Mutating a minibinder against a bacterial winged helix-turn-helix transcriptional regulator

Target sequence: MIMCSYVYGGTIMKQYVKIFKTLGDDARLGIFLLLSGGELCVCELVKTLGMEQSAVSHSLRKLEAAGIVKKKRSGKWKLYSLTDFASKDKTLKCISKEICLTPALSRGLKLCEKQKVRSNCGANKRISKK

Starting binder: GLFDRFAKAFKNATEEEFEELLYEFFKLFAKFLRDNIKSGKISSEQAIRYAAQMFQALFPLFEAAREKKEKS

Co-folded model of the target and the binder:
């Protein structure tokens, strides 16, 4: 006897439809690929992608609503990572494993580490000193 | 071509077949992207664009298939 009728009846198809609609965007797909390599804060995503922070935040909200990314608070940072589903799903893994980070994105990640972008995330401290 | 062949298969797939068919399609698509990156025919940046375009192309196909199942 199967107690989980929710698994059938198109629920899995609905999940992939939502995922494809969400990943059918250059910026959101780029964020998915970056987070496949580990967790990042908004500032690191902004610097690596060369996008405005509001656009990155909007994309993260859409990715979160689609069940692709999750967030956690680690001290003063909000860190984003892939959900367990997105990191383990064999179809999504085909995309993340086969499309390597571009040289520009890889260099951007290394630059974020060198410049301690995560540690300095929170220009609000600068504003509060005025 | 490859997309047309899988599009026809997706239309006829049962729920049990859907996940595996999707995986087989993306396995071949991802290999296509990697081979063209390695050969220099496309850049990694272009591969991201092509993948996003593929996701865009699949959405209407799956939406139409979902609607048909709702009516049956």
């Amino acid at each position: 006897m199967i107690m989980c009728s929710y698994v059938y009846g198109g629920t899995i198809m609905k999940q992939y439809v939502k995922i494809f609609k969400t990943l059918g965007d250059d910026a959101r797909l780029g964020i998915f690929l970056l987070l496949s390599g580990g967790e990042l804060c908004v500032c690191e995503l902004v610097k690596t992608l060369g996008m405005e922070q509001s656009a990155v935040s909007h994309s993260l909200r859409k990715l979160e609503a689609a069940g692709i990314v999750k967030k956690k608070r680690s001290g003063k940072w909000k860190l984003y990572s892939l959900t367990d589903f997105a990191s383990k799903d064999k179809t999504l893994k085909c995309i993340s494993k086969e499309i390597c980070l571009t040289p520009a994105l890889s260099r951007g990640l290394k630059l974020c580490e060198k410049q301690k972008v995560r540690s300095n995330c929170g220009a609000n401290k600068r504003i509060s000193k005025k | 071509g490859l997309f047309d062949r899988f599009a026809k298969a997706f239309k006829n797939a049962t729920e049990e077949e859907f996940e595996e068919l999707l995986y087989e399609f993306f396995k071949l698509f991802a290999k296509f992207l990697r081979d063209n990156i390695k050969s220099g025919k496309i850049s990694s940046e272009q591969a991201i664009r092509y993948a996003a375009q593929m996701f865009q192309a699949l959405f209407p196909l799956f939406e139409a298939a979902r609607e048909k199942k709702e009516k049956s």

All structures and effects here come from computational prediction, and none has been confirmed by experiment.

The first mutant of the starting binder, our initial template, has valine in place of Glu15 and asparagine in place of Phe55. Glu15 grazes the target's Tyr8 and Gly10, while Phe55 rests against its Phe20, Leu23 and Leu29. Adding these mutations should make binding much weaker. Val15 brushes target Met13, and Asn55 hydrogen-bonds to the Leu23 backbone but loses Leu29. A small amide probably suits this hydrophobic patch poorly, though the two effects are not separated.

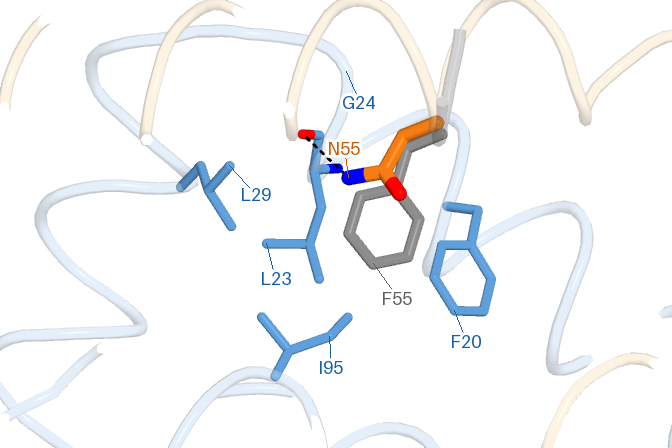
Asparagine in place of Phe55 near target Phe20, Leu23 and Leu29, with the old side chain gray, the new one orange and target residues blue. In every panel, a dashed line is a polar contact in that particular model; the discussion ignores those that don't recur across predictions.

Next comes isoleucine in place of Tyr23, which lies against the target's Lys90 and Cys94. For this variant, the modelled interface binds worse. Ile23 hardly reaches either residue, and the salt bridge from binder Glu20 to target Lys90 disappears. A short, branched side chain seems unable to cover the same surface as the ring.

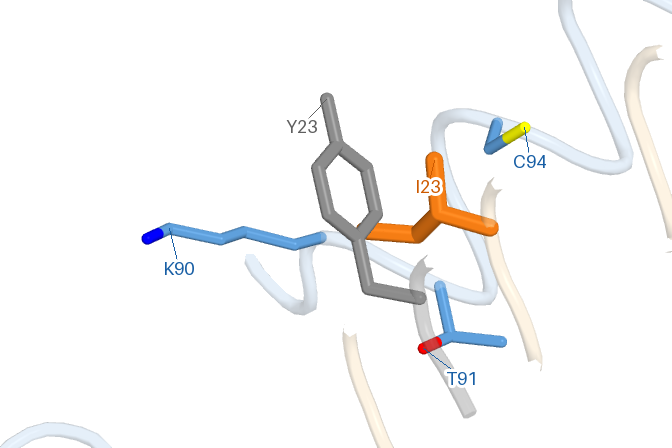
Isoleucine in place of Tyr23, with target Lys90, Thr91 and Cys94.

On the binder's third helix, serine goes in place of Gln56 and isoleucine in place of Ala65. Gln56 touches target Gly24 and hydrogen-bonds to its backbone, while Ala65 has no lasting contact. The pair is predicted to be favorable for binding and becomes the template. Ser56 keeps the hydrogen bond, and Ile65 reaches target Met13. Binder Phe59 and Glu63 also gain contact with target Phe20 and Val17, respectively. Added hydrophobic packing is a plausible reason, but neither mutation is tested alone.

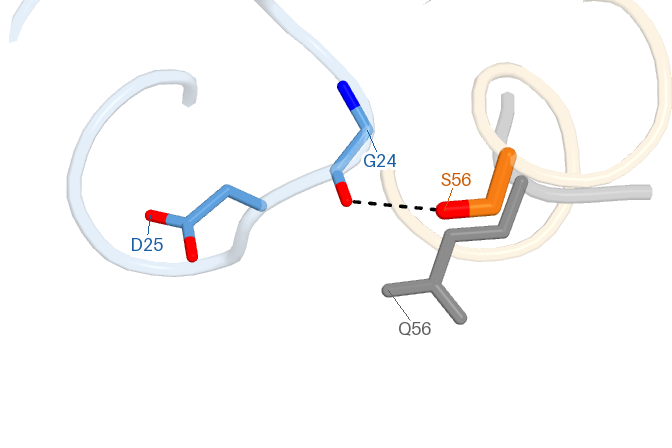
Serine in place of Gln56, with target Gly24 and Asp25.

The new template receives isoleucine in place of Tyr23, the neighbor of target Lys90 and Cys94. The binder ends up binding worse in the prediction. Ile23 holds only Cys94, and binder Phe29, Ala30 and Leu33 lose packing along the same target helix. The ring may help seat this stretch of the binder.

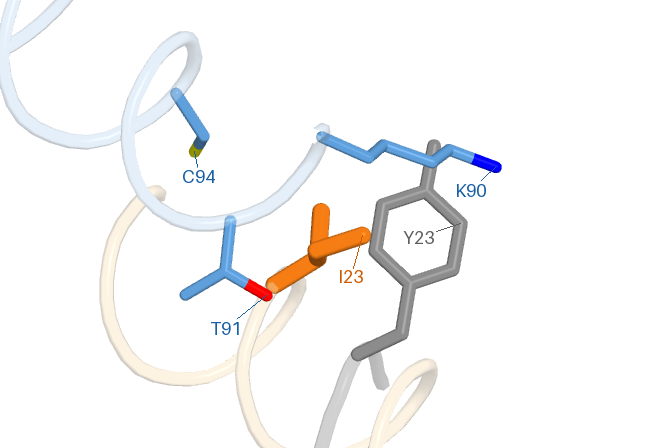
Isoleucine in place of Tyr23, beside target Lys90 and Cys94.

Another mutant has leucine in place of Phe26 and lysine in place of Ser56. Phe26 sits among the target's Phe20, Thr91, Cys94 and Ile95, and Ser56 bonds to its Gly24 backbone. Adding these mutations should weaken binding. Leu26 retains only Thr91, and Lys56 touches Gly24 without the hydrogen bond. An underfilled pocket at position 26 is a likely cause, although lysine may contribute.

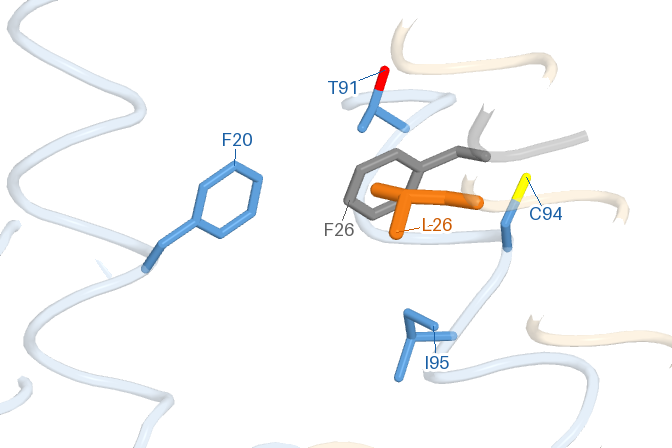
Leucine in place of Phe26, with target Phe20, Thr91, Cys94 and Ile95.

Methionine in place of Ile65 changes the side chain resting on target Met13. For this variant, the computed interface binds worse. Met65 only skims Met13, suggesting that the stiffer, branched isoleucine holds the contact better than a flexible chain.

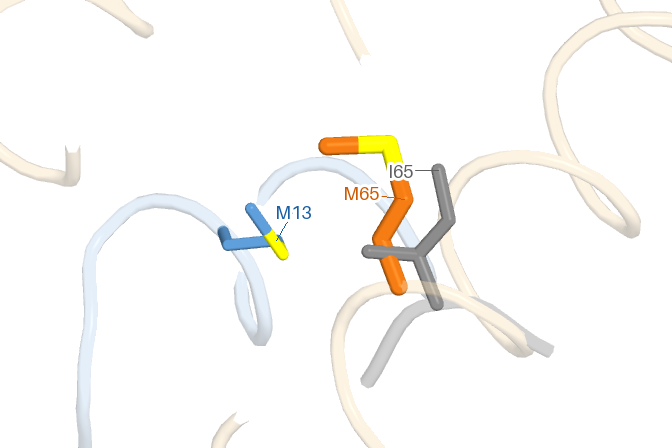
Methionine in place of Ile65, with target Met13.

Aspartate in place of Glu15 shortens a residue that just brushes the target's Gly10, Ile12 and Met13. It is predicted to be neutral for binding, and the template stays. Asp15 makes no persistent contact, so those glancing touches probably matter little.

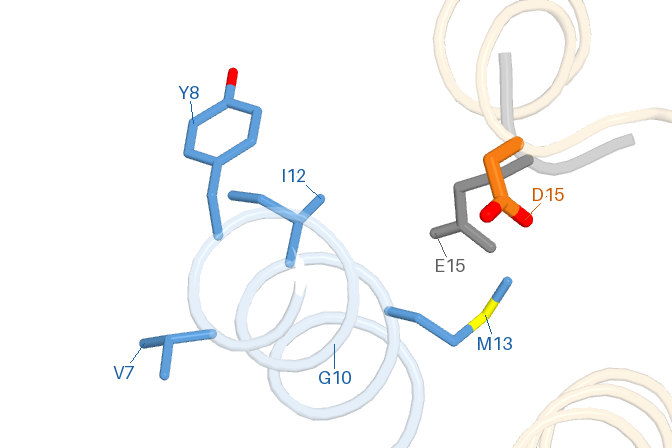
Aspartate in place of Glu15, near target Gly10, Ile12 and Met13.

Asparagine in place of Phe26 puts an amide among the target's Phe20, Thr91, Cys94 and Ile95. The modelled binder ends up binding far worse. Asn26 keeps Thr91 and Ile95 but loses the others, and binder Phe29 and Ala30 slip off Ile95 and Cys94. This largely nonpolar pocket appears to need a bulky hydrophobic occupant.

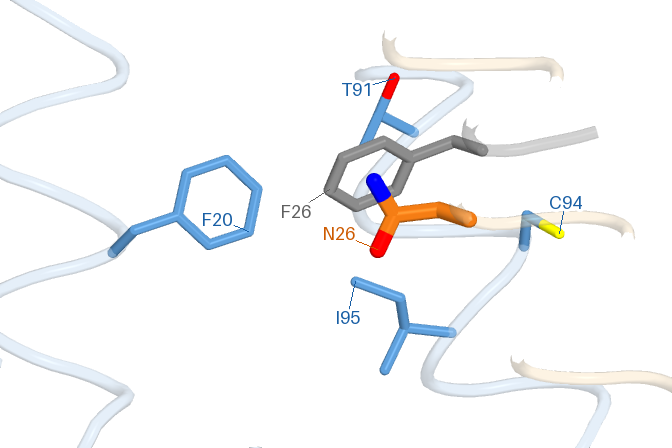
Asparagine in place of Phe26, with target Phe20, Thr91, Cys94 and Ile95.

Leucine in place of Phe26, in that same pocket, is now paired with tryptophan in place of Phe29, which leans on target Ile95. Adding both should make binding much weaker. Leu26 touches only Ile95, while Trp29 leaves Ile95 and merely grazes target Ile99. Extra bulk one turn along the helix apparently cannot replace the ring at 26, and may itself fit badly.

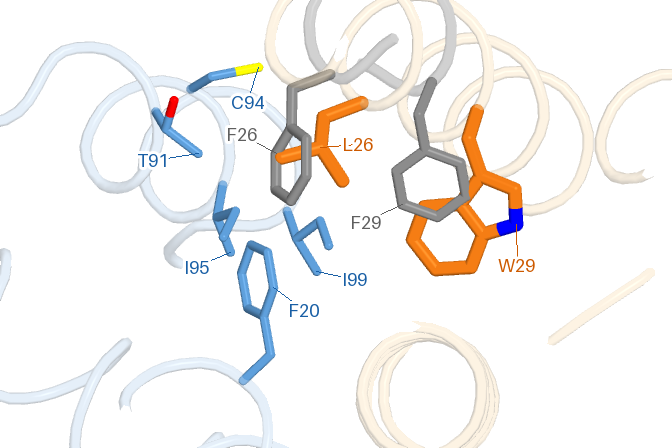
Leucine in place of Phe26 and tryptophan in place of Phe29, with target Phe20, Ile95 and Ile99.

Histidine in place of Leu33 alters a contact with target Ile99. For this variant, the predicted interface binds far worse. His33 still meets Ile99, but binder Phe26 and Ala30 lose target Cys94, and Phe29 loses Ile95. The polar, flat ring may disturb the seating of the binder's second helix.

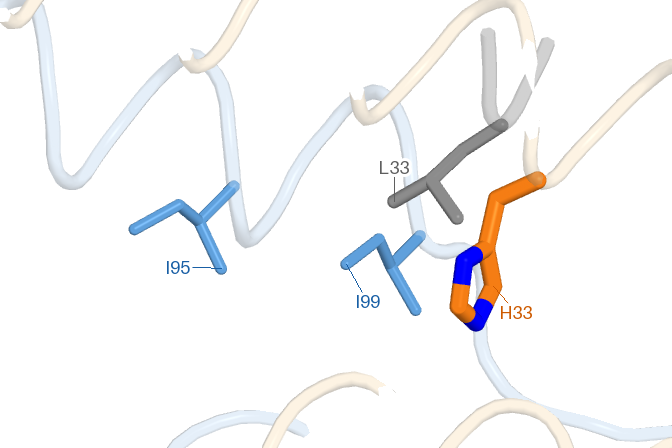
Histidine in place of Leu33, with target Ile95 and Ile99.

Phenylalanine in place of Leu22 enlarges a residue nestled against the target's Tyr16, Phe20 and Thr91. It is predicted to be strongly unfavorable for binding. Phe22 stays with the aromatic residues but loses Thr91, and even the binder's distant Ser56 loses its hydrogen bond. The site seems to select for shape as well as hydrophobicity.

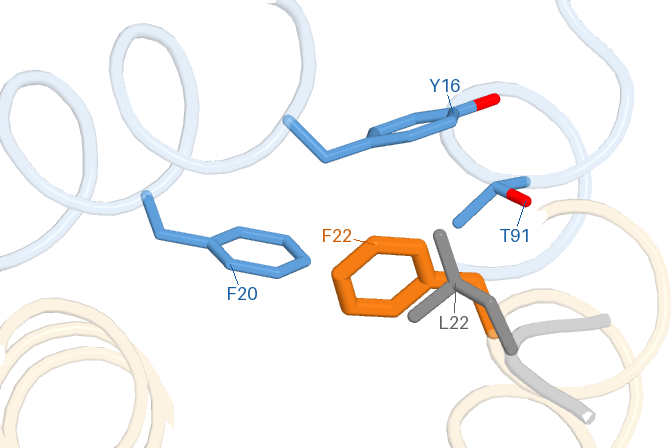
Phenylalanine in place of Leu22, with target Tyr16, Phe20 and Thr91.

With leucine in place of Ser56, the hydroxyl that bonds to the target's Gly24 backbone is removed. The binder is expected to end up binding about as well as before, and the template keeps serine. Leu56 lies against Gly24, so either packing compensates or the hydrogen bond contributes little.

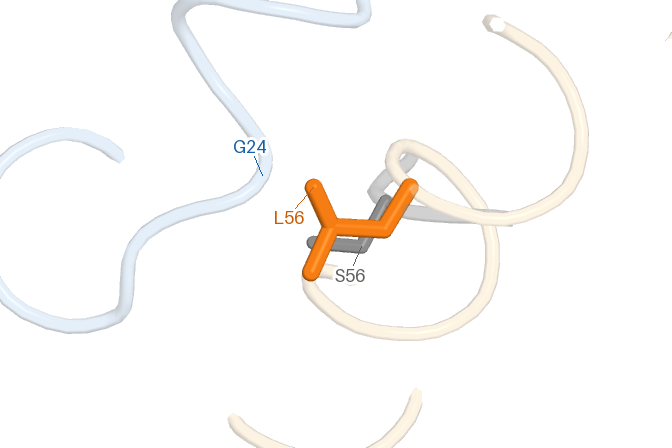
Leucine in place of Ser56, with target Gly24.

Valine in place of Arg66 changes a residue touching the target's Met13 and Lys14. Adding it should make binding tighter, and this mutant becomes the template. Val66 keeps both partners, while binder Glu63 loses target Val17. The contacts do not explain the gain, though removing a positive charge beside Lys14 may help.

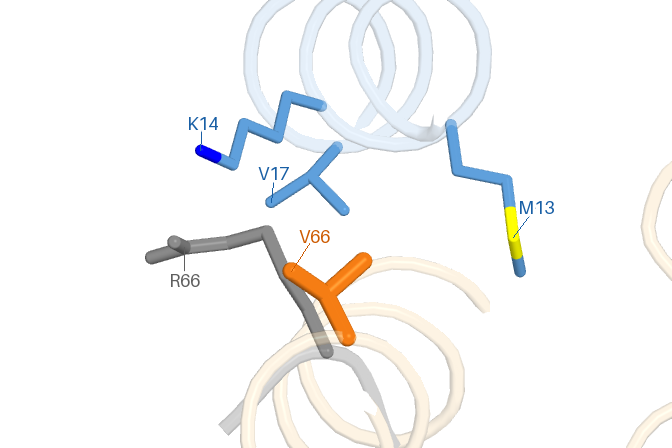
Valine in place of Arg66, with target Met13, Lys14 and Val17.

The next mutant has aspartate in place of Glu45 and histidine in place of Ile48. Glu45 has no stable partner in this template, whereas Ile48 nestles against the target's Leu29, Leu33 and Ile99. For this variant, the modelled interface binds worse. Asp45 grazes target Thr102 and Pro103. His48 keeps Leu29, reaches Thr102 and hydrogen-bonds to the Asp26 backbone, but gives up Leu33 and Ile99. The new bond may not repay the lost hydrophobic packing.

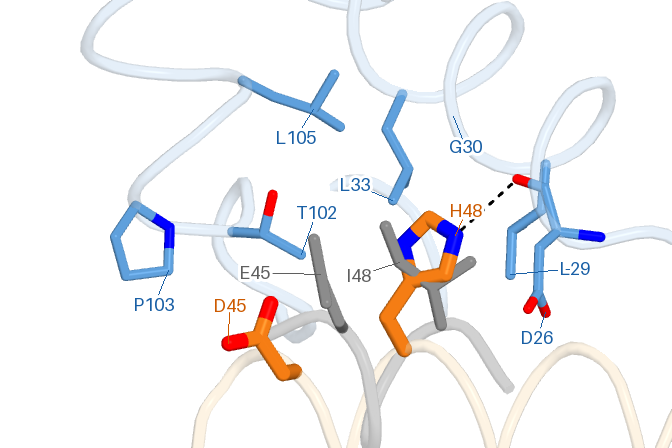
Histidine in place of Ile48 and aspartate in place of Glu45, with target Asp26, Leu29, Leu33 and Thr102.

Histidine in place of Ile48, in that aliphatic cluster, is also combined with glycine in place of Phe59, which covers the target's Val17, Phe20 and Lys21. The combination is predicted to be unfavorable for binding. His48 trades target Ile99 for Thr102, and Gly59 scarcely reaches the ring's former partners. Either mutation could be responsible, and glycine may also destabilize the helix.

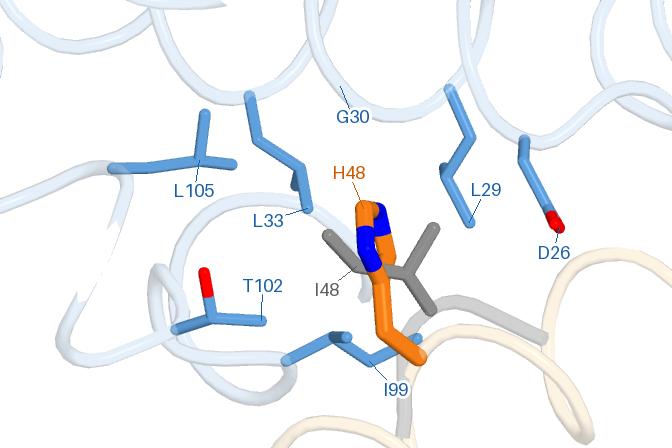
Histidine in place of Ile48, with target Leu29, Leu33, Ile99 and Thr102.

Isoleucine in place of Tyr23, against target Lys90 and Cys94, is tried on the current template. The modelled binder ends up binding worse. Ile23 keeps both partners this time, but binder Glu20 loses its salt bridge and Phe29 shifts from target Ile95 to Ile99. Phe29 loses Ile95 in every Ile23 mutant, suggesting that tyrosine also supports nearby packing.

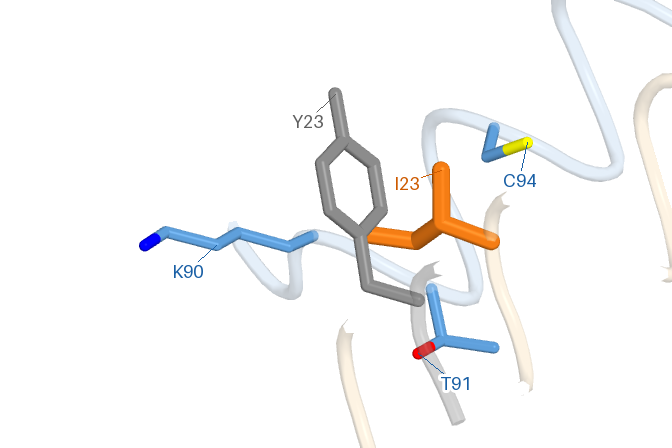
Isoleucine in place of Tyr23, near target Lys90, Thr91 and Cys94.

Valine goes in place of Ala30, which touches the target's Cys94 and Glu98, and glutamine in place of Glu63, which brushes its Val17. Adding these should leave binding essentially unchanged, so neither is kept. Both new residues retain the old contacts, with some packing exchanged elsewhere. These modest changes in size and charge seem tolerated together.

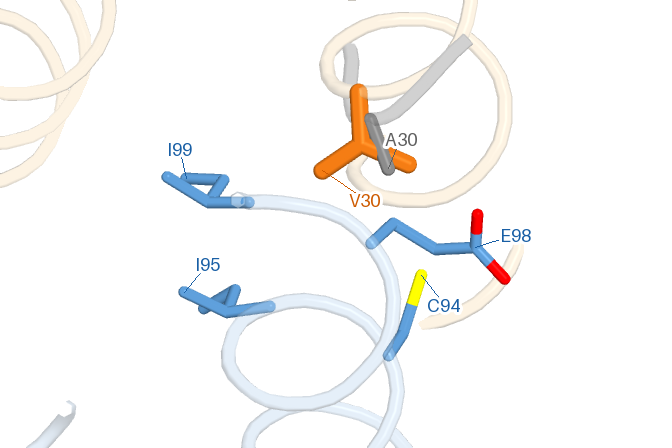
Valine in place of Ala30, with target Cys94 and Glu98.

Alanine in place of Leu33 is combined with leucine in place of Phe55. Leu33 meets target Ile99, and Phe55 spans the target's Phe20, Leu23, Leu29 and Leu92. For this variant, the computed interface binds far worse. Ala33 loses contact and Leu55 no longer reaches Leu92. Shrinking both side chains probably leaves gaps, though the share of each is unknown.

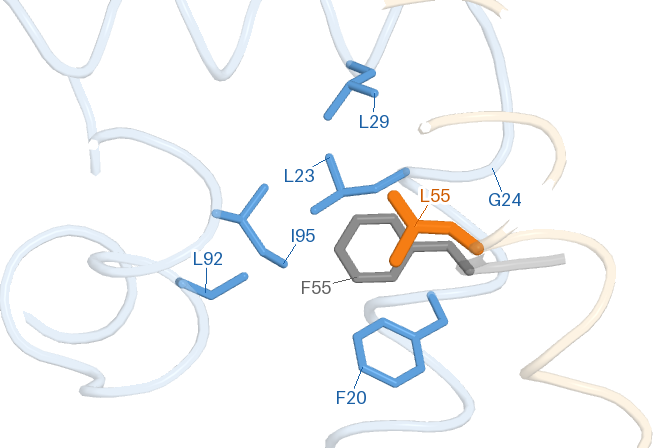
Leucine in place of Phe55, with target Phe20, Leu23, Leu29 and Leu92.

A further mutant has isoleucine in place of Leu22 and lysine in place of Ala51. Leu22 contacts the target's Tyr16, Phe20 and Thr91, while Ala51 lightly touches its Leu29, Ile95 and Ile99. The pair is predicted to be strongly unfavorable for binding. Ile22 loses Thr91, as phenylalanine does, and Lys51 lies against Ile99. Altered branching and a charge in hydrophobic surroundings are both plausible causes.

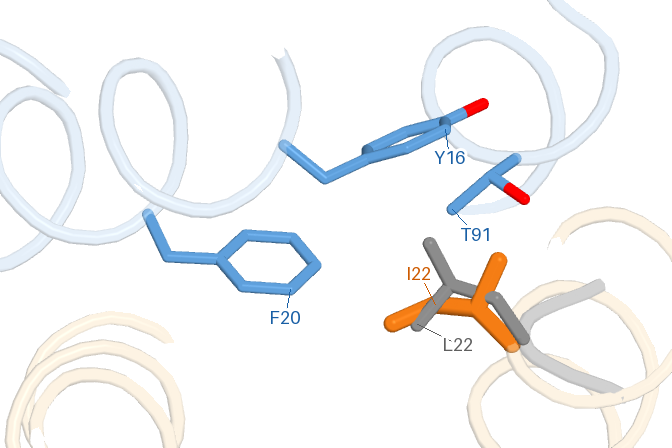
Isoleucine in place of Leu22, with target Tyr16, Phe20 and Thr91.

The best design carries serine in place of Gln56, isoleucine in place of Ala65 and valine in place of Arg66. It is predicted to bind far better than the starting binder, with a confidently modelled interface.

Final binder: GLFDRFAKAFKNATEEEFEELLYEFFKLFAKFLRDNIKSGKISSEQAIRYAAQMFSALFPLFEAIVEKKEKS

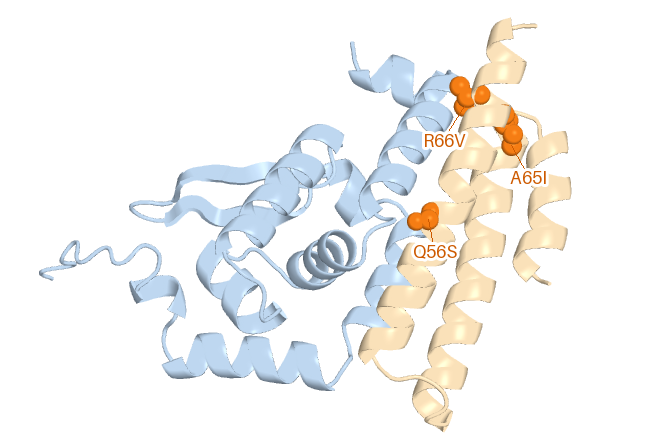
The final complex, with the target pale blue, the binder pale orange and the side chains that differ from the start as orange spheres.

For this target, the predictions favor closely fitted hydrophobic side chains on the binder's second and third helices. On the second, they favor Leu22 against target Tyr16, Phe20 and Thr91, Tyr23 against Lys90 and Cys94, Phe26 between Phe20 and Ile95, and Leu33 against Ile99. On the third, they favor branched hydrophobic residues at 65 and 66 beside target Met13. Binder Phe29, Ile48, Phe55 and Phe59 also look worth keeping, although they are changed only in paired mutations.

Binder positions 15, 30, 56 and 63 appear more tolerant. The final model has salt bridges from binder Glu20, Arg34, Arg49 and Glu70 to target Lys90, Glu98, Asp26 and Lys14, respectively, but their value is not tested directly. The predictions disfavor shrinking the aromatic side chains, reshaping Leu22 and placing polar groups in the hydrophobic core, even where a new hydrogen bond forms.